# Shaping a minibinder against a helix-turn-helix regulator

The target was a helix-turn-helix transcriptional regulator from Burkholderiales, or possibly one domain of it. Its binding site combined a largely hydrophobic face of the C-terminal helix with neighbouring helices and loops bearing charged and aromatic side chains.

Target sequence: MLREERKKLRNEPPKNLTAHEYAIAIEVALKREIGASRHAVKTLCKLTNASERTVQNWLAGVRGPSAVHLILLAQNFSSVRSTIMFLSGQEGQYAVGSEIIVDLLFEAIALLTQQ

Starting sequence of the 89-residue helical binder: SDRAVALLRLVKRFLERMVRAAIRNINNPASRRAARRYIFRLFGPLPSILFDEDESPDELRDMSLEQAIRALRRTLERIDRLIAEAAAQ

Folding the sequences together gives this model.
């Protein structure tokens, strides 16, 4: 009985977005739109009233924005709005461009090949 | 690596949802056309590591939606293998 339940759990697809996945998705969106330079950090601080450390954590994919910060970012960046639609999982909605998928795949493969 | 796993899981999440939606709406002519167009457009720029040697852009151009869905399922299997590889690093 325990072996069968463990087997079922191992074979089940991941159902929930993790905090780490969220952080990475927003990082990719921000870098695509504004980059990760010192200017980008200052701009994001001004737009959100977040600390430099907080913004640096967003750009490093360490921690995703809070709900209020996410809304402020979405007001200013179409990439963030598109990412929210991507993460919210609207099936049958082809509003998310294929370029987001390609970007994620190329980065993942680059990491696996240590490039 | 944790980052590679997160990136691949995000892609997997999206592609699985796309497959499920395509199957759910398979009898709607407008939905069939939209899904087929999107899948064909998606496969063009994807890294070659996700394809068999005999899967070419020309073959993808002539695929039915059902064939495109099968190709996507094979790609998802390859993504699962890449996730396992990334998790082992």
């Amino acid at each position: 009985m325990l072996r069968e339940e463990r087997k079922k759990l191992r074979n089940e697809p991941p159902k929930n977005l993790t905090a780490h996945e969220y952080a990475i998705a927003i990082e990719v969106a921000l870098k695509r739109e504004i980059g990760a330079s010192r200017h980008a950090v200052k701009t994001l601080c001004k737009l959100t009233n977040a600390s430099e450390r907080t913004v640096q954590n967003w750009l490093a994919g360490v921690r995703g924005p809070s709900a209020v910060h996410l809304i402020l970012l979405a007001q200013n960046f179409s990439s963030v709005r598109s990412t929210i639609m991507f993460l919210s999982g609207q099936e049958g909605q082809y509003a998310v461009g294929s370029e987001i998928i390609v970007d994620l795949l190329f980065e993942a493969i680059a990491l696996l090949t240590q490039q | 690596s944790d980052r590679a796993v997160a990136l691949l899981r995000l892609v997997k999440r999206f592609l699985e949802r796309m497959v499920r939606a395509a199957i759910r709406n398979i009898n709607n002519p407008a939905s069939r056309r939209a899904a087929r167009r999107y899948i064909f457009r998606l496969f063009g720029p994807l890294p070659s590591i996700l394809f068999d040697e005999d899967e070419s852009p020309d073959e993808l151009r002539d695929m039915s939606l059902e064939q495109a869905i099968r190709a996507l399922r094979r790609t998802l299997e390859r993504i699962d293998r890449l996730i396992a590889e990334a998790a082992a690093q």

Nothing was tested at the bench, so every structure and every effect on binding described here is a model's prediction. Each variant was built from the running best and compared with it. Residues belong to the binder unless marked as the target's.

## Helix 1 and the region around the end of helix 2

The first variant made the change I49Q in the loop after helix 2, where isoleucine touched target I109. It outperformed the starting design in silico and became the running best. Glutamine kept the contact, and nearby P47 gained one with target L105. A polar tip may suit this loop if it is partly exposed.

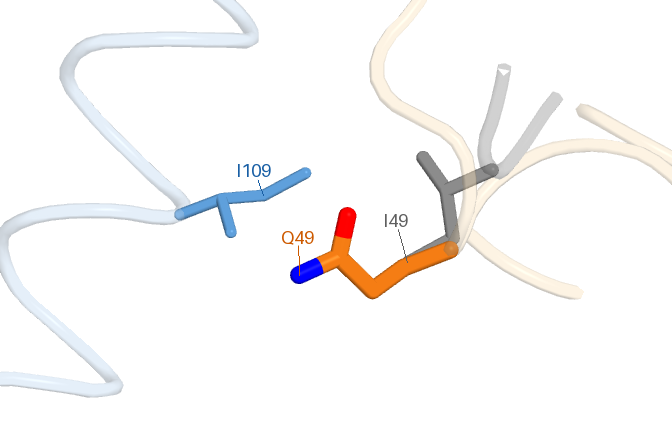
I49Q beside target I109, with the old side chain gray, the new one orange and target residues blue. These views use one predicted model apiece and draw its polar contacts as dashes; only those that persist from model to model count as bonds in the text.

L15Q and R70E came together. L15, in helix 1, rested against target I101, while R70, in helix 4, had no lasting partner. The pair was predicted to be very harmful. Q15 only grazed I101 and E70 made no stable contact, so lost hydrophobic packing was a plausible cause, though the charge reversal could also have mattered.

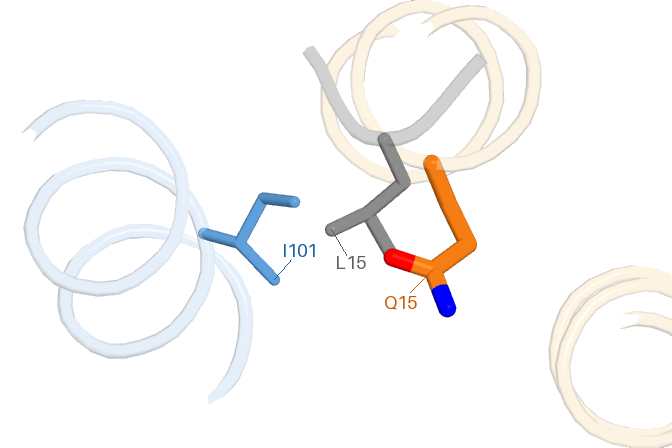
L15Q near target I101.

L7F enlarged a helix 1 leucine nestled among target I24, L104, E107 and A108. This variant underperformed badly in silico. The ring also reached target V28 and L111, but R3 lost its salt bridge to target E107 and R9 its bridge to target E21. The extra bulk probably disturbed the seating of the helix.

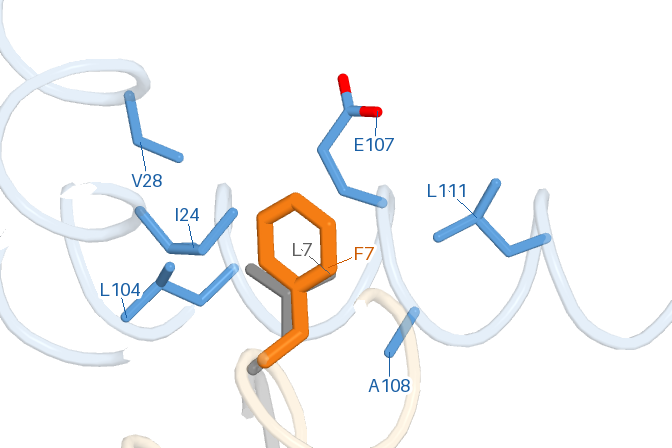
L7F among target I24, V28, L104, E107, A108 and L111.

In helix 2, I39V shortened a residue with no regular target contact, and P45R replaced a proline lying against target V102. The combination was predicted to be helpful, and both changes entered the running best. R45 retained V102 and reached target E99, whose acidity may favor arginine, although neither change was tried alone.

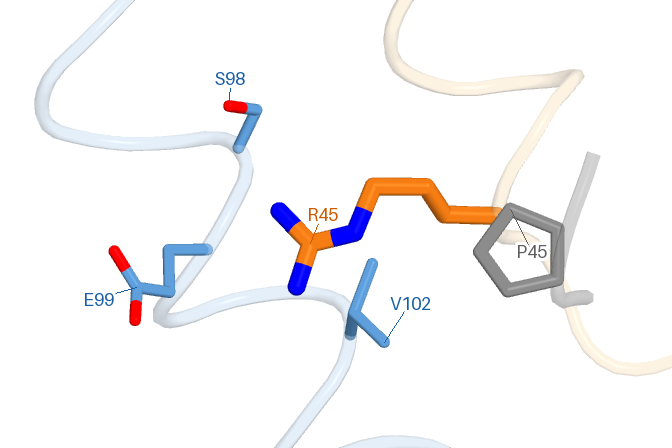
P45R beside target S98, E99 and V102.

E16R altered a helix 1 residue without a settled target partner, and L82M a helix 4 leucine touching target L112. The variant fell far short of the running best in silico. R16 hydrogen-bonded to the backbone of target L9 and E12, and M82 added target I109, while A86 and Q89 lost their hold on target L112. Disruption at the binder's C-terminus may have outweighed the gains.

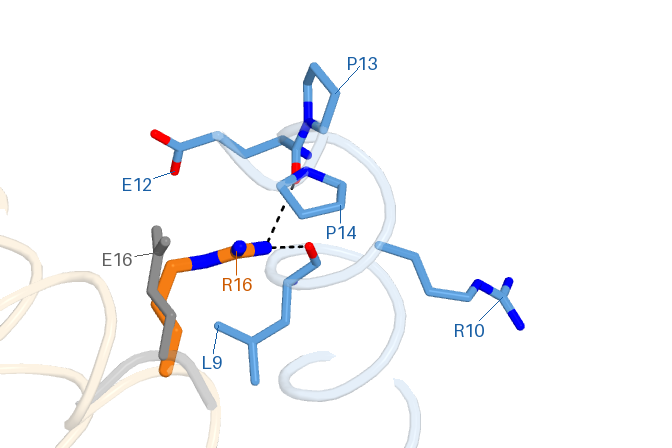
E16R near target L9, R10, E12, P13 and P14.

L8F placed a ring where a helix 1 leucine met target A108. The change was predicted to be strongly harmful, even though F8 also touched target L105 and I109. As at position 7, the space may have been too tight for phenylalanine.

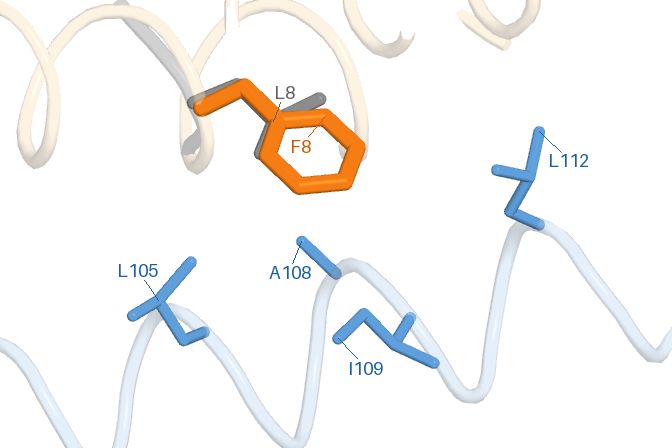
L8F against target L105, A108, I109 and L112.

## The rim and centre of the interface

R20E was paired with A34R. In the running best, R20 hydrogen-bonded to the backbone of target L9 and E12 and touched target P14, while A34 lay against target Y94. The variant underperformed in silico. R34 still met Y94, but E20 held no target residue, perhaps because glutamate cannot donate arginine's hydrogen bonds.

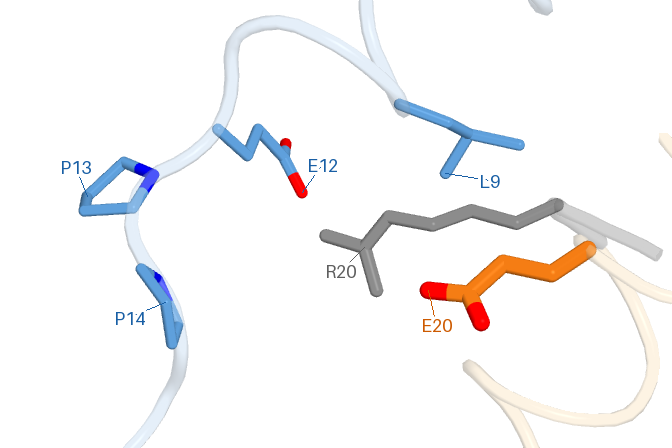
R20E near target L9, E12, P13 and P14.

Q49L restored a hydrophobic residue beside target I109, and R70Y replaced an arginine that by then touched target M1. Together they were predicted to do considerable harm. L49 kept I109, whereas Y70 lost its target contact. The result was consistent with a polar preference at 49, but the tyrosine could equally have been responsible.

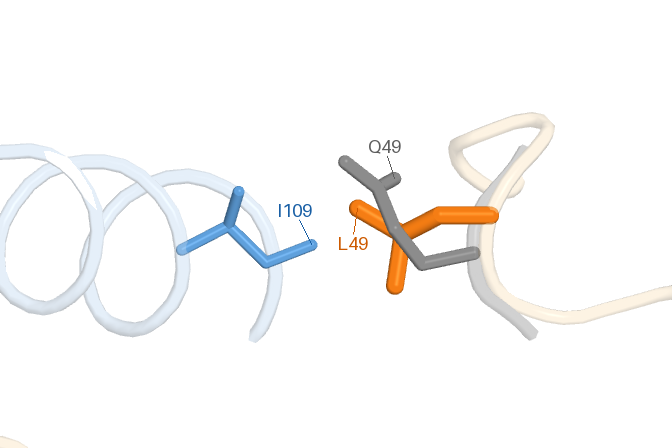
Q49L beside target I109.

L10K introduced a charge where leucine contacted target E21, A25, F86 and L104. In silico it underperformed by a wide margin. The binder shifted, K10 lay against target H20 and I24 instead, and R3 lost its salt bridge to target E27. The mostly hydrophobic pocket probably could not accommodate a charged amine.

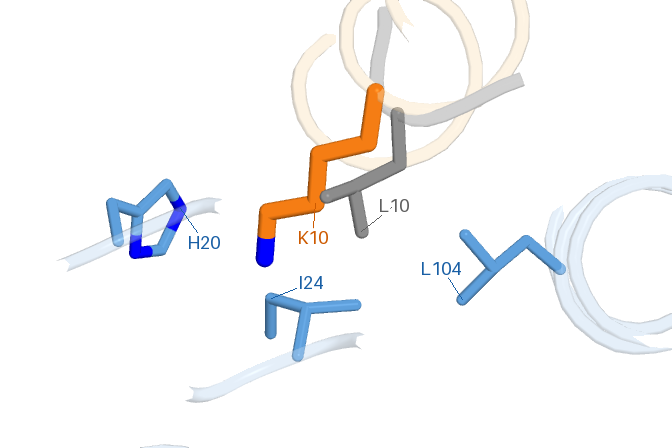
L10K near target H20, I24 and L104, with the old binder laid onto the new pose.

R81E reversed a helix 4 charge that had no persistent target partner. The prediction was that it would be harmful. E81 likewise stayed clear of the target, and although L10 lost contact with target F86 and L104, no direct interaction explained the effect.

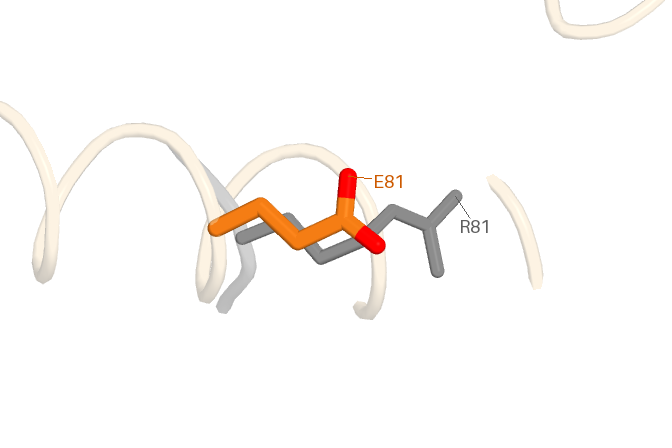
R81E, with no target residue close enough to be drawn.

## The C-terminal end and helix 2

L50M changed a loop leucine touching target L105, while Q89A trimmed the terminal glutamine, which touched target L112 and hydrogen-bonded to its backbone. This pair underperformed the running best in silico. M50 kept L105, but A89 merely brushed target Q115, so the missing hydrogen bond may have contributed.

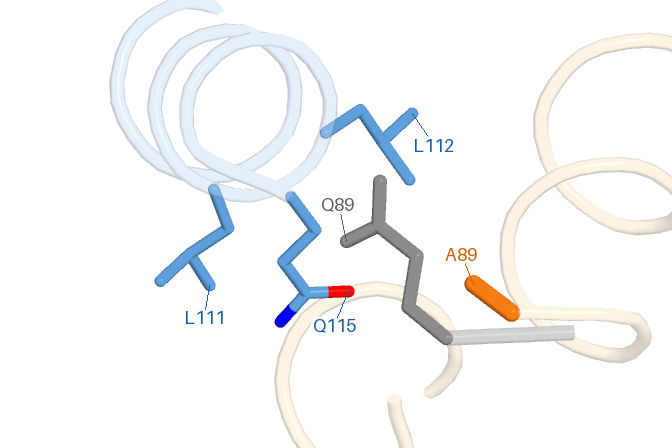
Q89A near target L111, L112 and Q115.

A35M lengthened a helix 2 residue facing target Y94. It was predicted to be harmless but brought no clear gain, and was not kept. M35 touched the same tyrosine while A34 lost it, suggesting room for a longer side chain but little reward for bulk alone.

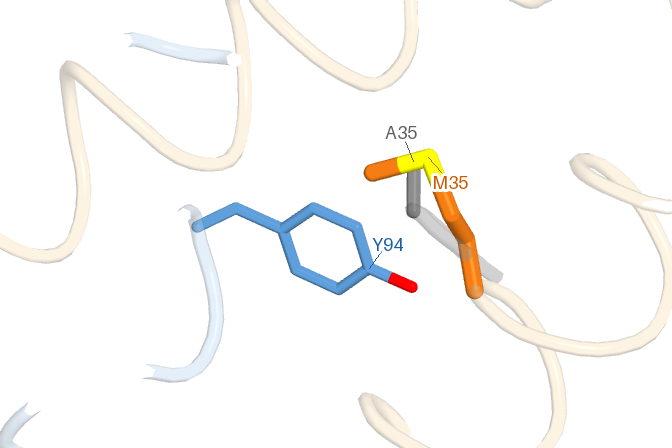
A35M beside target Y94.

M18R replaced a helix 1 methionine lying against target Y94, and Q89Y replaced the glutamine bonded to target L112. The variant underperformed severely in silico. R18 traded Y94 for a salt bridge with target E91, and Y89 only skimmed target Q115. The new ion pair apparently could not offset the lost contacts.

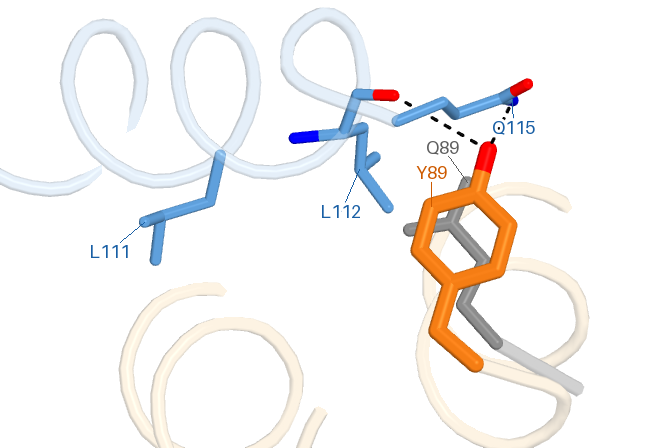
Q89Y near target L111, L112 and Q115.

R45M and R70M replaced arginines, the former touching target E99 and V102, the latter target M1. The predicted effect was very harmful. M45 kept V102 but lost E99, while M70 touched target M1 and E5. Either lost positive charge could have mattered. Every variant that replaced R70 fared much worse in silico, but each carried a second change.

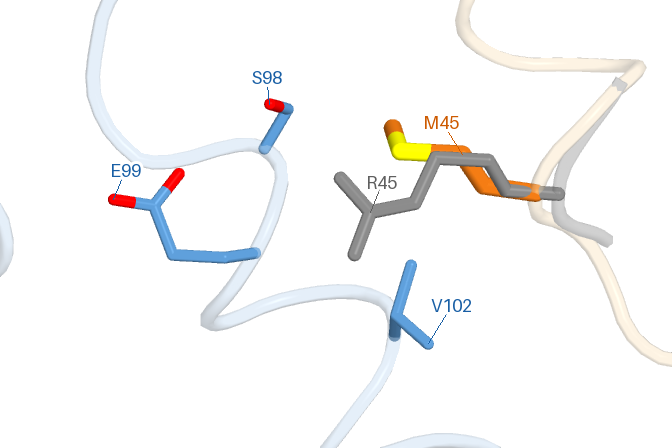
R45M beside target S98, E99 and V102.

## Helices 1 and 2 around target F86 and its adjoining loop

R17Q altered a helix 1 arginine hydrogen-bonded to the backbone of target S88, and R73K a helix 4 arginine that formed a salt bridge with target E5. The variant underperformed in silico. Q17 bonded to the backbone of target F86 instead, and K73 had no stable partner. Both positions may have depended on arginine's reach.

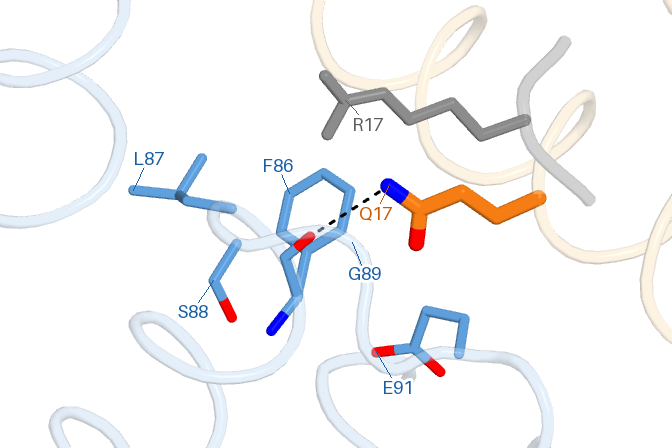
R17Q among target F86, L87, S88, G89 and E91.

F14W enlarged the ring lying against target F86 and I101, while R45E reversed the charge beside target E99 and V102. These changes were predicted to be harmful. W14 added target G97, and E45 hydrogen-bonded to target S98 but left E99. Crowding by tryptophan or repulsion between the glutamates could have been the cause.

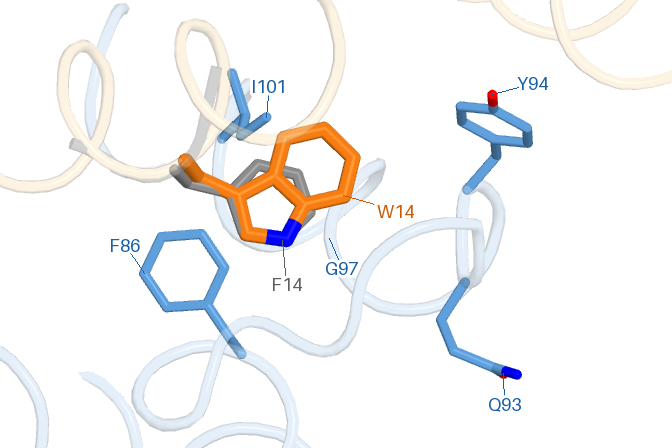
F14W among target F86, Q93, Y94, G97 and I101.

R17F, made alone, replaced the arginine bonded to the backbone of target S88. It greatly underperformed in silico. F17 lay against target S88 and G89 without a hydrogen bond, which suggested that this stretch of backbone favored a polar partner.

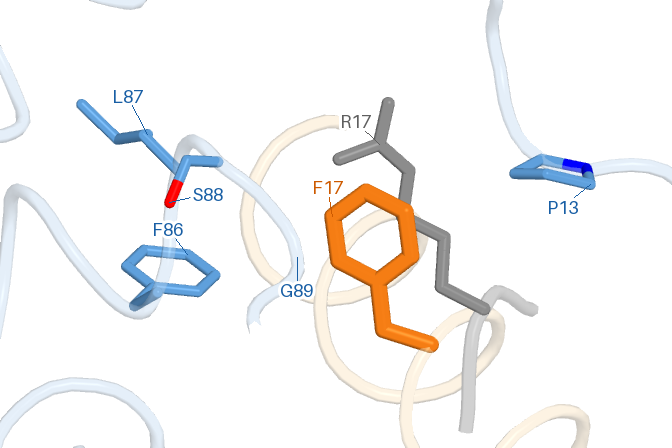
R17F near target P13, F86, L87, S88 and G89.

L10P changed the leucine contacting target E21, A25, F86 and L104, and A35R the alanine facing target Y94. The variant outperformed the running best in silico and replaced it. P10 kept E21 and F86, while R35 both touched Y94 and hydrogen-bonded to it, a bond methionine had not made. Proline usually strains a helix, though unlike lysine it brought no charge into the pocket. The gain could not be assigned to either change alone.

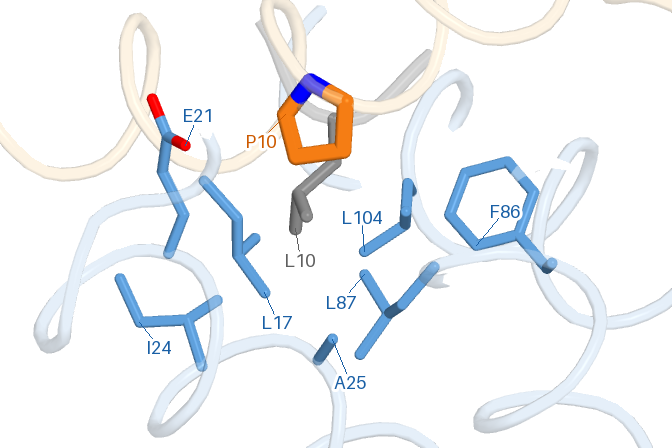
L10P among target L17, E21, I24, A25, F86, L87 and L104.

R17K replaced an arginine now resting against target G89, and P47A a loop proline touching target L105, F106 and I109. The pair was predicted to be highly harmful. K17 made only glancing contacts, A47 made no lasting ones, and Q49 lost target I109. Loss of proline's packing and rigidity was a likely contributor, though lysine may also have been a poor substitute.

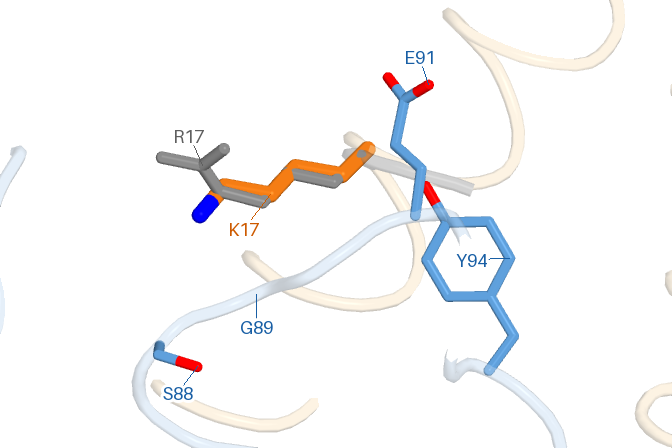
R17K near target S88, G89, E91 and Y94.

## What the target favors

The best design carried L10P, A35R, I39V, P45R and I49Q. It far outperformed the starting design in silico, and its interface was predicted with confidence.

Final sequence: SDRAVALLRPVKRFLERMVRAAIRNINNPASRRARRRYVFRLFGRLPSQLFDEDESPDELRDMSLEQAIRALRRTLERIDRLIAEAAAQ

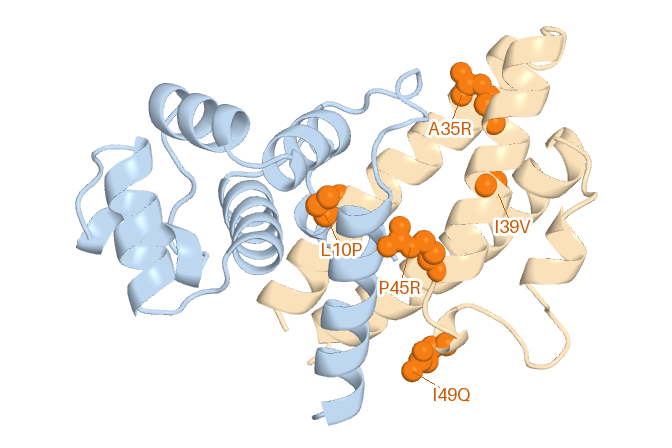
The final complex, with the target pale blue, the binder pale orange and side chains that differ from the start shown as orange spheres.

The predictions favored a closely fitted hydrophobic core. L7, L8, V11 and F14 covered the target surface formed by I24, F86, I101, L104, L105 and A108, while L42, P47, L50, I79 and L82 extended that coverage along the target's C-terminal helix. Leucine was preferred to phenylalanine at 7 and 8, and position 10 accepted leucine or, alongside R35, proline.

Around this core, the models favored polar side chains: glutamine at 49 beside target I109, and arginine at 17 near the target's loop backbone. Arginines at 35, by target Y94, and 45, by target S98 and V102, were supported only by paired changes. R3, R9 and R13 supplied salt bridges to target E21, E27 and E107.

The predictions argued against oversized core residues, lysine at 10, and acidic replacements for the binder's arginines, even away from the interface. Additional contacts alone were a poor guide to predicted binding.